Designing a small protein binder for RimM

The target is the 16S rRNA processing protein RimM from a Bacillota bacterium, or possibly one domain of it. The site lies mainly along its helices, and a 72-residue minibinder meets it chiefly through its own second helix.

Target sequence: MARVTIKRPVTVKVIVTETFKAAMLASLEESINEIDLQLKQMEFQAKRFLADLEKQSPQQVISARSQIESEREKRREARERLLAEAQEVAKWEIGQEVTQGVVEGLVDIGIGDDLRKIMATEIIVKDGIVAEIREGNIPEADGEGG

Starting binder: SRRLKRFFRRKIRMLERYRRSLRKRLRRAQAPSGDDEGSPAIRAIARKIVLVEIKISDAELMLRLMEAAESQ

Co-folded model of the target and the binder:
Amino acid sequence: MARVTIKRPVTVKVIVTETFKAAMLASLEESINEIDLQLKQMEFQAKRFLADLEKQSPQQVISARSQIESEREKRREARERLLAEAQEVAKWEIGQEVTQGVVEGLVDIGIGDDLRKIMATEIIVKDGIVAEIREGNIPEADGEGG
Amino acid sequence: SRRLKRFFRRKIRMLERYRRSLRKRLRRAQAPSGDDEGSPAIRAIARKIVLVEIKISDAELMLRLMEAAESQ
């Protein structure tokens, strides 16, 4: 009976636990705090520079200020994106699954195998431990809630 | 001044080394197929890279403005 070994994708999903969700939110909060600190540091450095510039070369002050403000606006936009991501994570329900990535697995296939199920393999991880391996979980199975 | 410019140049070099390290970590995390918006670990590394690039860009801006002021 003919069989062949192929590489196939294996989706890795993580179960959202309180610990996982809290860690994700803490990481995002840290990133937001880092942007806020960078904005304050840049403001301080820019104030000193512009004051010195006004004494040395006052005709350059408007241009320098404009360039600094353009960069500060990019930082505010990045901060807003982080806030939006944090709001998304905050909505995660405990027990929900979120896709972490895809890895490659080896599998032997033969005549009669259902390729759709083989290509739909998932590994479910909870707090770093493999909790389940789902072979062929096809999303359109039926209407019983799933 | 020369001391302030030296400070920013040193800071940029340190940040560039850190960015290289983060980029290596991102590549390893993405190796199988990579591009999944639902991957929190990949998103966390990507966030750190963005923050480092922001810090580098800010330091480079300050250097550029200082050099321009000295040239005029």
């Amino acid at each position: 009976m003919a069989r062949v070994t192929i590489k196939r994708p294996v989706t890795v999903k993580v179960i959202v636990t309180e610990t996982f969700k809290a860690a994700m939110l803490a990481s995002l909060e840290e990133s937001i705090n880092e942007i806020d600190l960078q904005l304050k540091q840049m403001e301080f450095q820019a104030k000193r520079f512009l004051a010195d510039l006004e004494k040395q070369s006052p005709q350059q002050v408007i241009s320098a200020r404009s360039q600094i403000e353009s960069e500060r606006e990019k930082r505010r936009e990045a901060r807003e994106r982080l806030l939006a991501e944090a709001q998304e994570v905050a909505k995660w329900e405990i027990g929900q699954e979120v896709t972490q990535g895809v890895v490659e697995g080896l599998v032997d296939i033969g005549i009669g195998d259902d390729l759709r199920k083989i290509m739909a393999t998932e590994i479910i991880v909870k707090d770093g431990i493999v909790a389940e391996i789902r072979e062929g979980n096809i999303p359109e199975a039926d209407g019983e809630g799933g | 001044s020369r001391r302030l410019k030296r400070f920013f140049r040193r800071k940029i070099r340190m940040l560039e080394r850190y960015r290289r390290s983060l980029r290596k970590r991102l590549r390893r995390a993405q190796a199988p197929s990579g591009d999944d918006e639902g991957s929190p670990a990949i998103r966390a590394i990507a966030r750190k890279i963005v923050l480092v690039e922001i810090k580098i860009s800010d330091a480079e801006l300050m250097l550029r403005l200082m050099e321009a002021a000295e040239s005029q």

All structures here are modeled, so every effect on binding is a prediction, not a measurement. Each candidate is compared with the parent sequence, the best design so far. Changed residues belong to the binder, and the residues they touch belong to the target.

1. Problem: Leu51 rests against the target's Ser31, Glu34 and Ile35. How does Leu51→Ile compare with the parent sequence? Solution: It probably outperforms it and is carried forward. Ile51 keeps the Ser31 and Glu34 contacts but loses Ile35. The contacts do not explain the gain, though the branched shape may fit better.

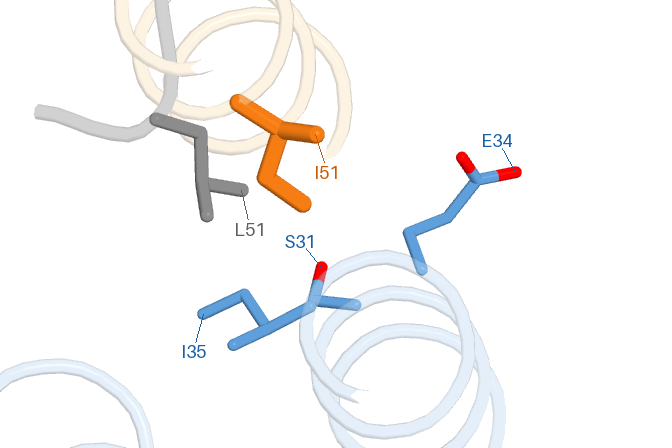
Leu51→Ile beside Ser31, Glu34 and Ile35, with the old side chain gray, the new one orange and target residues blue. Throughout, dashed lines are the polar contacts of just the one model drawn; the text follows the consensus of the predictions, so the two can differ.

2. Problem: Glu37, in a loop, grazes the target's Gln100. Would a Glu37→Lys candidate lose grip? Solution: No, its predicted grip stays about the same, and the parent sequence stands. Lys37 lies against Val103, while the binder's Arg43 loses its salt bridge to the target's Glu85.

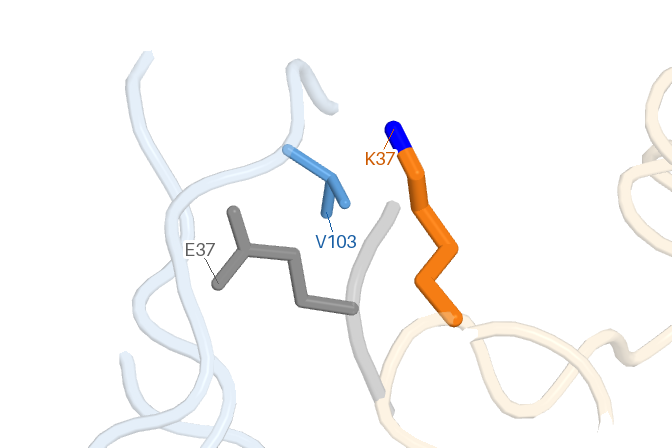
Glu37→Lys near Val103, with the old binder laid onto the new pose.

3. Problem: Met66 contacts the target's Phe49, and Gln72 contacts Gln60. What happens to binding with Met66→Leu and Gln72→His? Solution: Predicted binding stays put, so neither is kept. Leu66 still covers Phe49, suggesting that either hydrophobic side chain serves. His72 only brushes the target's Ser57, Gln59 and Gln60.

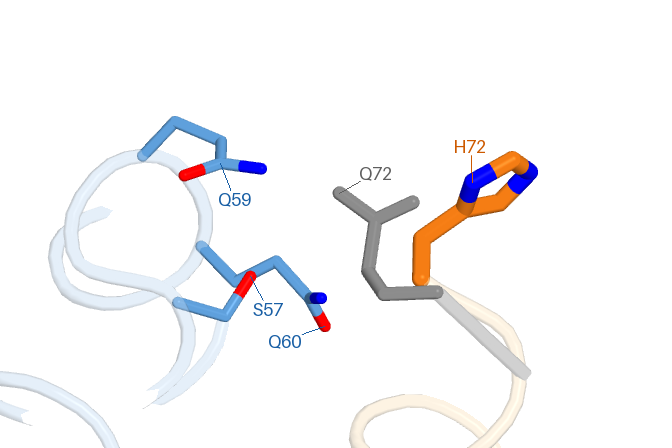
Gln72→His near the target's Ser57, Gln59 and Gln60.

4. Problem: Glu37 skims the target's Gln100, and Gln72 leans on Gln60. Do Glu37→Asp and Gln72→Asn weaken or strengthen the association? Solution: They are predicted to do neither, and the parent sequence remains. Asp37 has no lasting contact. Asn72 hydrogen-bonds to Gln60, but such a bond at a chain end may be worth little.

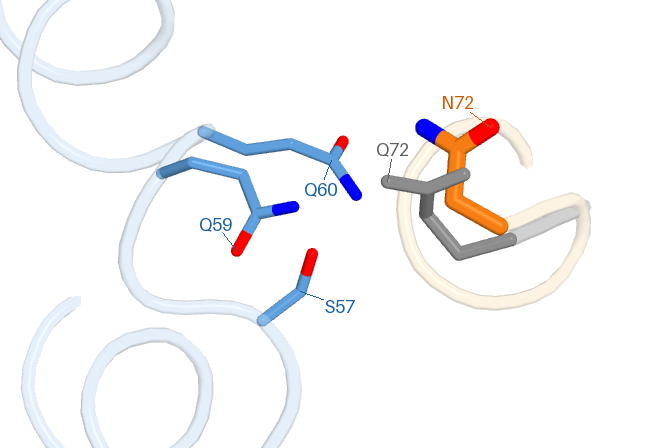
Gln72→Asn near the target's Ser57, Gln59 and Gln60.

5. Problem: Leu65 sits against the target's Phe49, Ala64 and Ile68. If the parent sequence acquires Leu65→Met, which way does binding move? Solution: Sharply downward, most likely, and the change is dropped. Met65 touches the same residues, though the binder's Leu61 loses the target's Gln67. That hardly explains so large a fall; perhaps this hydrophobic patch suits compact leucine better than flexible methionine.

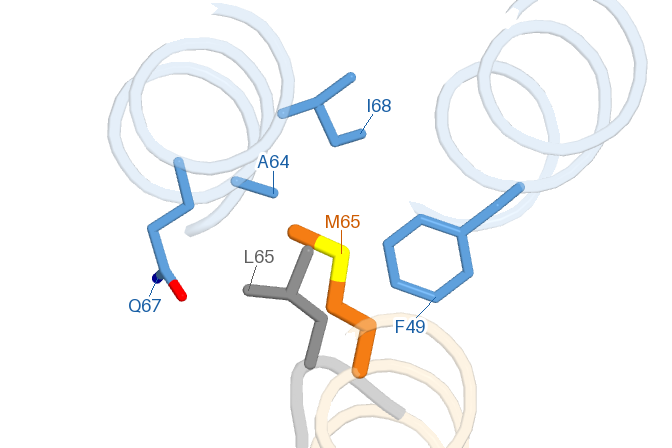
Leu65→Met among Phe49, Ala64, Gln67 and Ile68.

6. Problem: Arg43 touches the target's Met24, forms a salt bridge with Glu85 and hydrogen-bonds to Gln100, while Ala68 grazes Gln60. How does a candidate with Arg43→Met and Ala68→Pro compare? Solution: It probably underperforms badly and is discarded. Met43 retains only Met24, and Pro68 makes no steady contact. Lost polar bonds or a proline-distorted helix could be responsible.

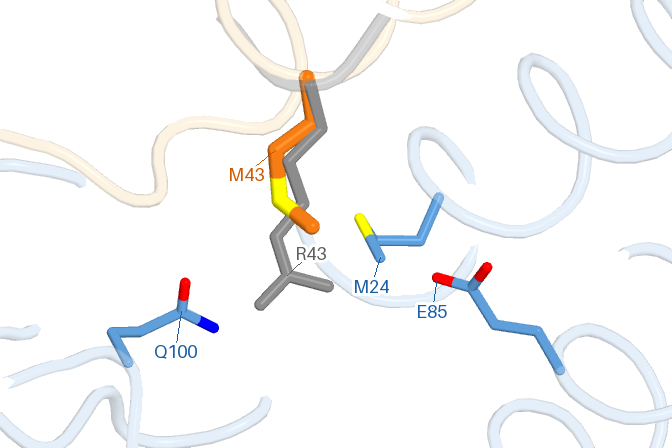
Arg43→Met with Met24, Glu85 and Gln100.

7. Problem: Asp35 brushes the target's Val12, and Arg64 has no consistent partner. Would Asp35→Lys with Arg64→Glu loosen the grip? Solution: No, the modeled grip is about the same, and neither is adopted. Lys35 just reaches Val102, and Glu64 just reaches Gln67. Charge probably matters little at such marginal contacts.

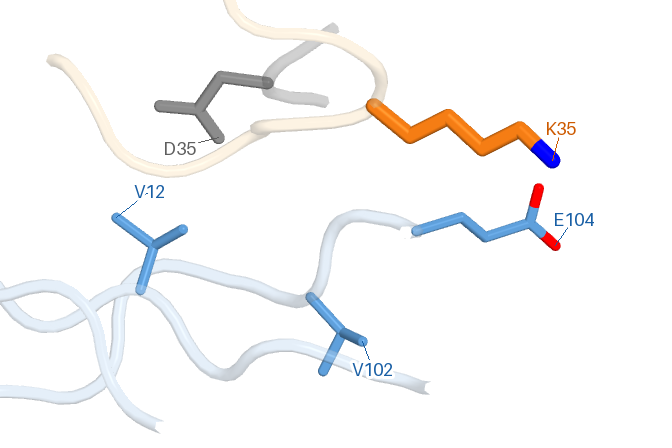
Asp35→Lys near Val12, Val102 and Glu104.

8. Problem: Arg47 hydrogen-bonds to the target's Ser27, lies on Leu28 and pairs with Glu85, while Ile51 meets Ser31 and Glu34. What happens with Arg47→Ser and Ile51→Lys? Solution: Predicted binding decreases steeply, and both are dropped. The binder finds no reliable placement. Serine lacks arginine's reach, and lysine puts charge into a packed position, so either could contribute.

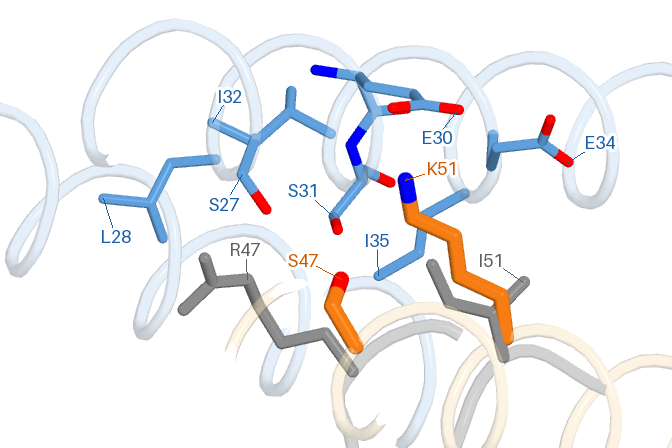
Arg47→Ser and Ile51→Lys near Ser27, Leu28, Ser31 and Glu34, with the candidate laid onto the earlier design's pose.

9. Problem: Leu65 nestles among the target's Phe49, Ala64 and Ile68. Does Leu65→Tyr weaken or strengthen the association? Solution: It is predicted to weaken it greatly, so leucine stays. No convincing bound arrangement emerges. Taken with methionine, this suggests a patch that demands a particular shape and has little room for a bulky ring.

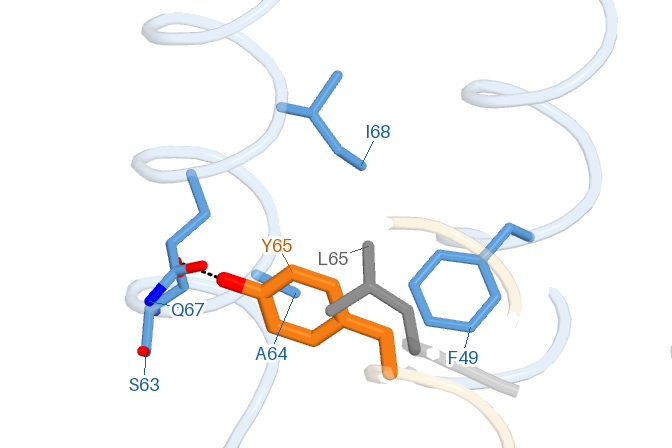
Leu65→Tyr beside Phe49, Ala64, Gln67 and Ile68.

10. Problem: Asp58 hydrogen-bonds to the target's Gln38, touches Met42 and pairs with Arg75, close to the like-charged Glu71. Gln72 contacts Gln60. Which way does binding move with Asp58→Thr and Gln72→His? Solution: Far downward, most likely, and neither is kept. The model cannot place the binder with confidence. His72 was tolerated in candidate 3, so suspicion falls on Thr58, whose branching may sit poorly in this helical contact.

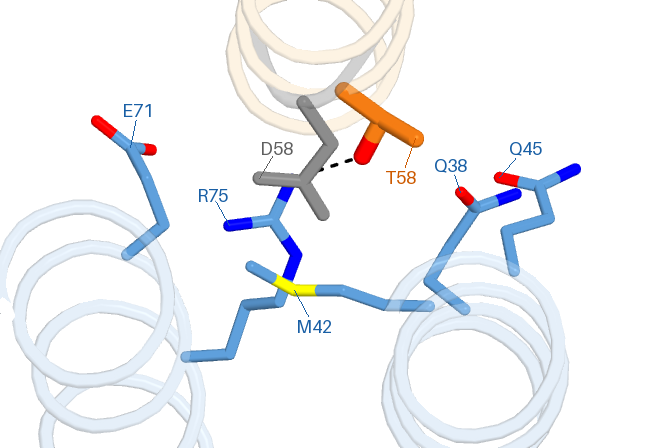
Asp58→Thr among Gln38, Met42, Gln45, Glu71 and Arg75.

11. Problem: Glu37 lightly touches the target's Gln100. How does Glu37→Asp alone compare with the parent sequence? Solution: It probably matches it and is not adopted. Asp37 holds no steady contact. With lysine also tolerated, this loop position appears to contribute little.

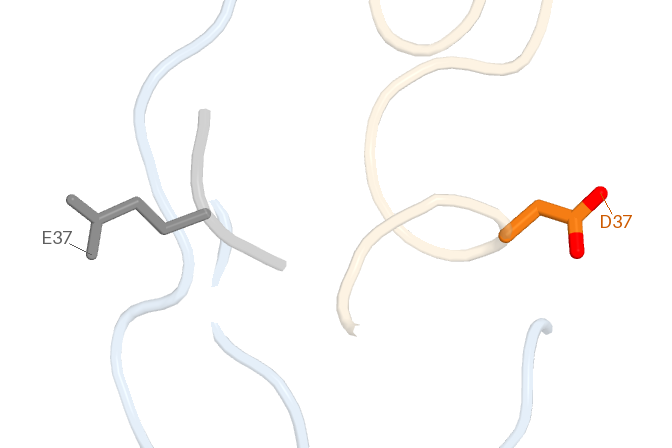
Glu37→Asp, with the old binder laid onto the new pose and no target residue close enough to draw.

12. Problem: Ala44 skims the target's Ser27, and Met62 rests on Phe49. Would Ala44→Tyr with Met62→Asn lose grip? Solution: Yes, the predicted grip loosens drastically, and both are discarded. No dependable complex is modeled. Tyrosine may crowd the target's helix, or polar asparagine may be a poor partner for Phe49.

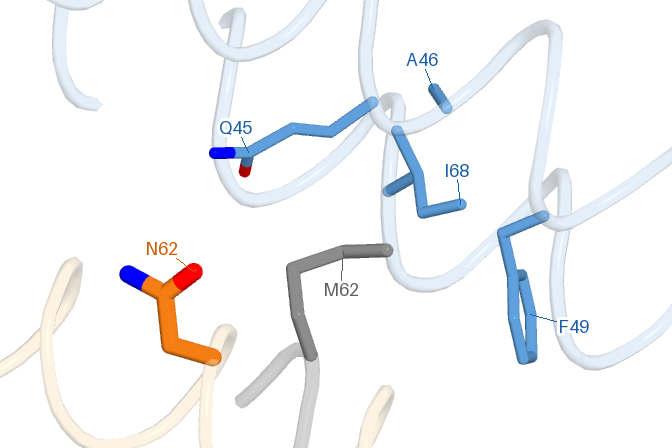
Met62→Asn near Gln45, Ala46, Phe49 and Ile68.

13. Problem: Asp58 engages the target's Gln38, Met42 and Arg75, and Met62 touches Phe49. What happens with Asp58→Asn and Met62→Val? Solution: Predicted binding stays roughly put, as does the parent sequence. The binder shifts, with Asn58 against Gln38 and Met42, and Val62 against Met42 and Gln45. Elsewhere, contacts with the target's Glu34 and Glu85 appear, while packing on Ile68 and Arg75 is lost. The Asp58 salt bridge thus seems dispensable, at least in this combination.

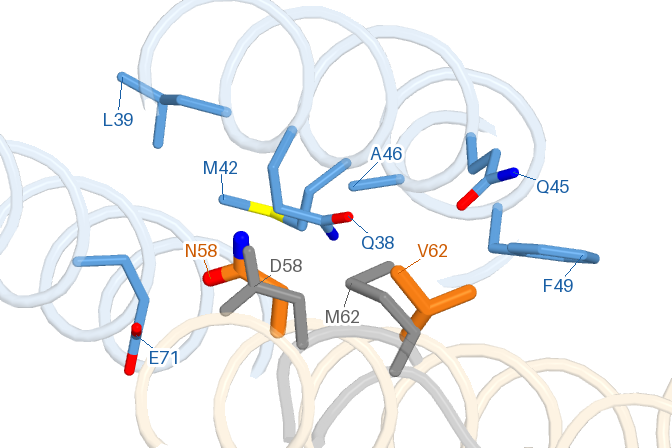
Asp58→Asn and Met62→Val near Gln38, Met42, Gln45 and Phe49.

14. Problem: Ile54 lies on the target's Arg75, and Met62 on Phe49. Do Ile54→Phe and Met62→Phe weaken or strengthen the association? Solution: They are predicted to strengthen it, and both join the parent sequence. Phe54 covers Arg75 and Ala78, with a backbone hydrogen bond to Arg75. Phe62 spreads over Gln45, Ala46, Phe49 and Ile68. The binder's Arg47 trades its Glu85 salt bridge for a hydrogen bond to the target's Ser31. The rings plausibly bury more surface, but their shares cannot be separated.

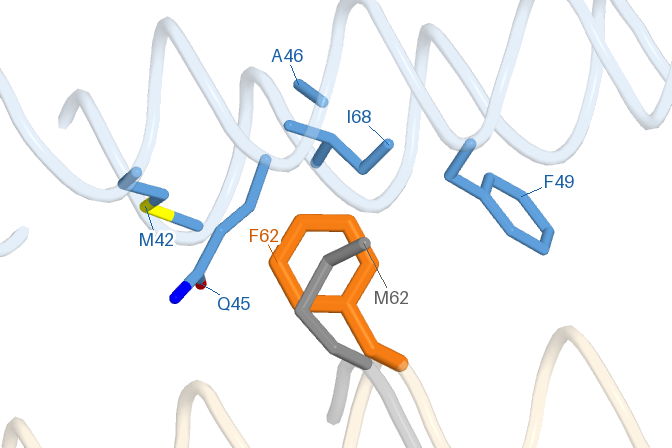
Met62→Phe among Met42, Gln45, Ala46, Phe49 and Ile68.

15. Problem: In this parent sequence, Asp35 grazes the target's Val102 and Val103. Which way does Asp35→Gly move binding? Solution: Probably nowhere, so aspartate stays. Gly35 only brushes Val103, and the lost side chain apparently added little.

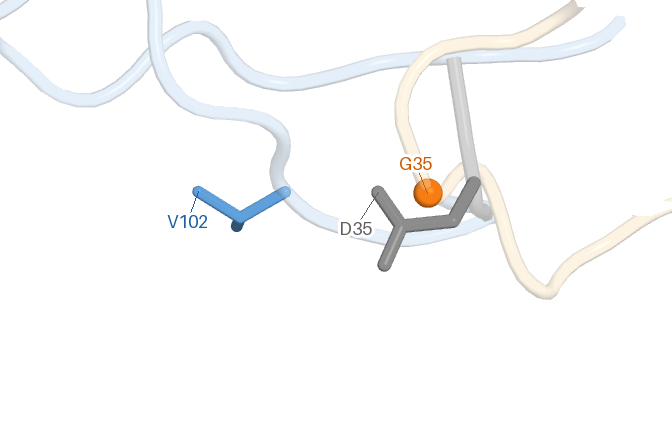
Asp35→Gly near Val102.

16. Problem: Ser39 just reaches the target's Gln100, while Asp58 touches Met42 and pairs with Arg75 near Glu71. How does a candidate with Ser39→Phe and Asp58→His compare? Solution: It probably outperforms the parent sequence, and both are kept. Phe39 lies across the strand residues Val12, Gln100, Gly101, Val102 and Val103. His58 keeps Met42 and hydrogen-bonds to Gln45. The binder's Arg43 gains a bond to the target's Gln100 backbone, and Phe54 reaches Lys74. New hydrophobic packing, relief of repulsion from Glu71, or both may explain the gain.

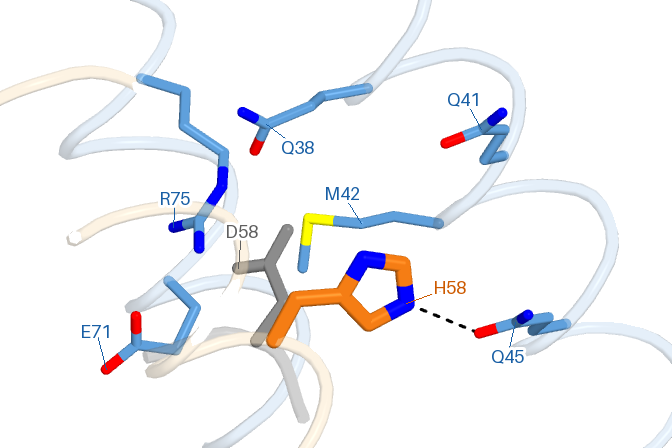
Asp58→His among Gln38, Met42, Gln45, Glu71 and Arg75.

Candidate 16 is the best design overall and is predicted to bind far better than the start, through a confidently modeled interface. It carries Ser39→Phe, Leu51→Ile, Ile54→Phe, Asp58→His and Met62→Phe.

Final binder: SRRLKRFFRRKIRMLERYRRSLRKRLRRAQAPSGDDEGFPAIRAIARKIVIVEFKISHAELFLRLMEAAESQ

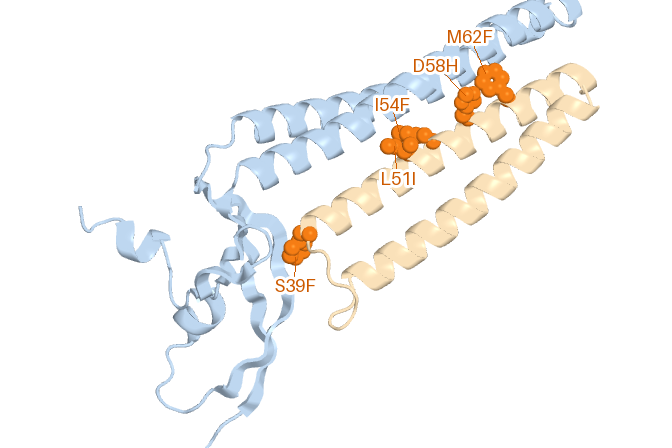
The whole final complex, with the target pale blue, the binder pale orange and side chains that differ from the start as orange spheres.

For this target, the predictions favor an intact binder helix with a well-fitted hydrophobic face. That means leucine at 65 and phenylalanine at 62 against the target's Phe49 and Ile68, and isoleucine at 51 against Ser31 and Glu34. Phenylalanine also suits 54, over the target's Arg75 and Ala78, and 39, over its valine-rich strands, although each aromatic change arrived with a partner. Among polar residues, the models favor arginine at binder positions 43 and 47, reaching the target's Gln100, Ser27 and Ser31, and histidine at 58, reaching Gln45.

The changes tried at binder positions 35, 37, 64, 66 and 72 offer little predicted benefit. The clearest things to avoid are methionine and tyrosine at 65. Met43, Tyr44, Ser47, Lys51, Thr58, Asn62 and Pro68 also warrant caution in the binder, though each was tried only as half of a pair.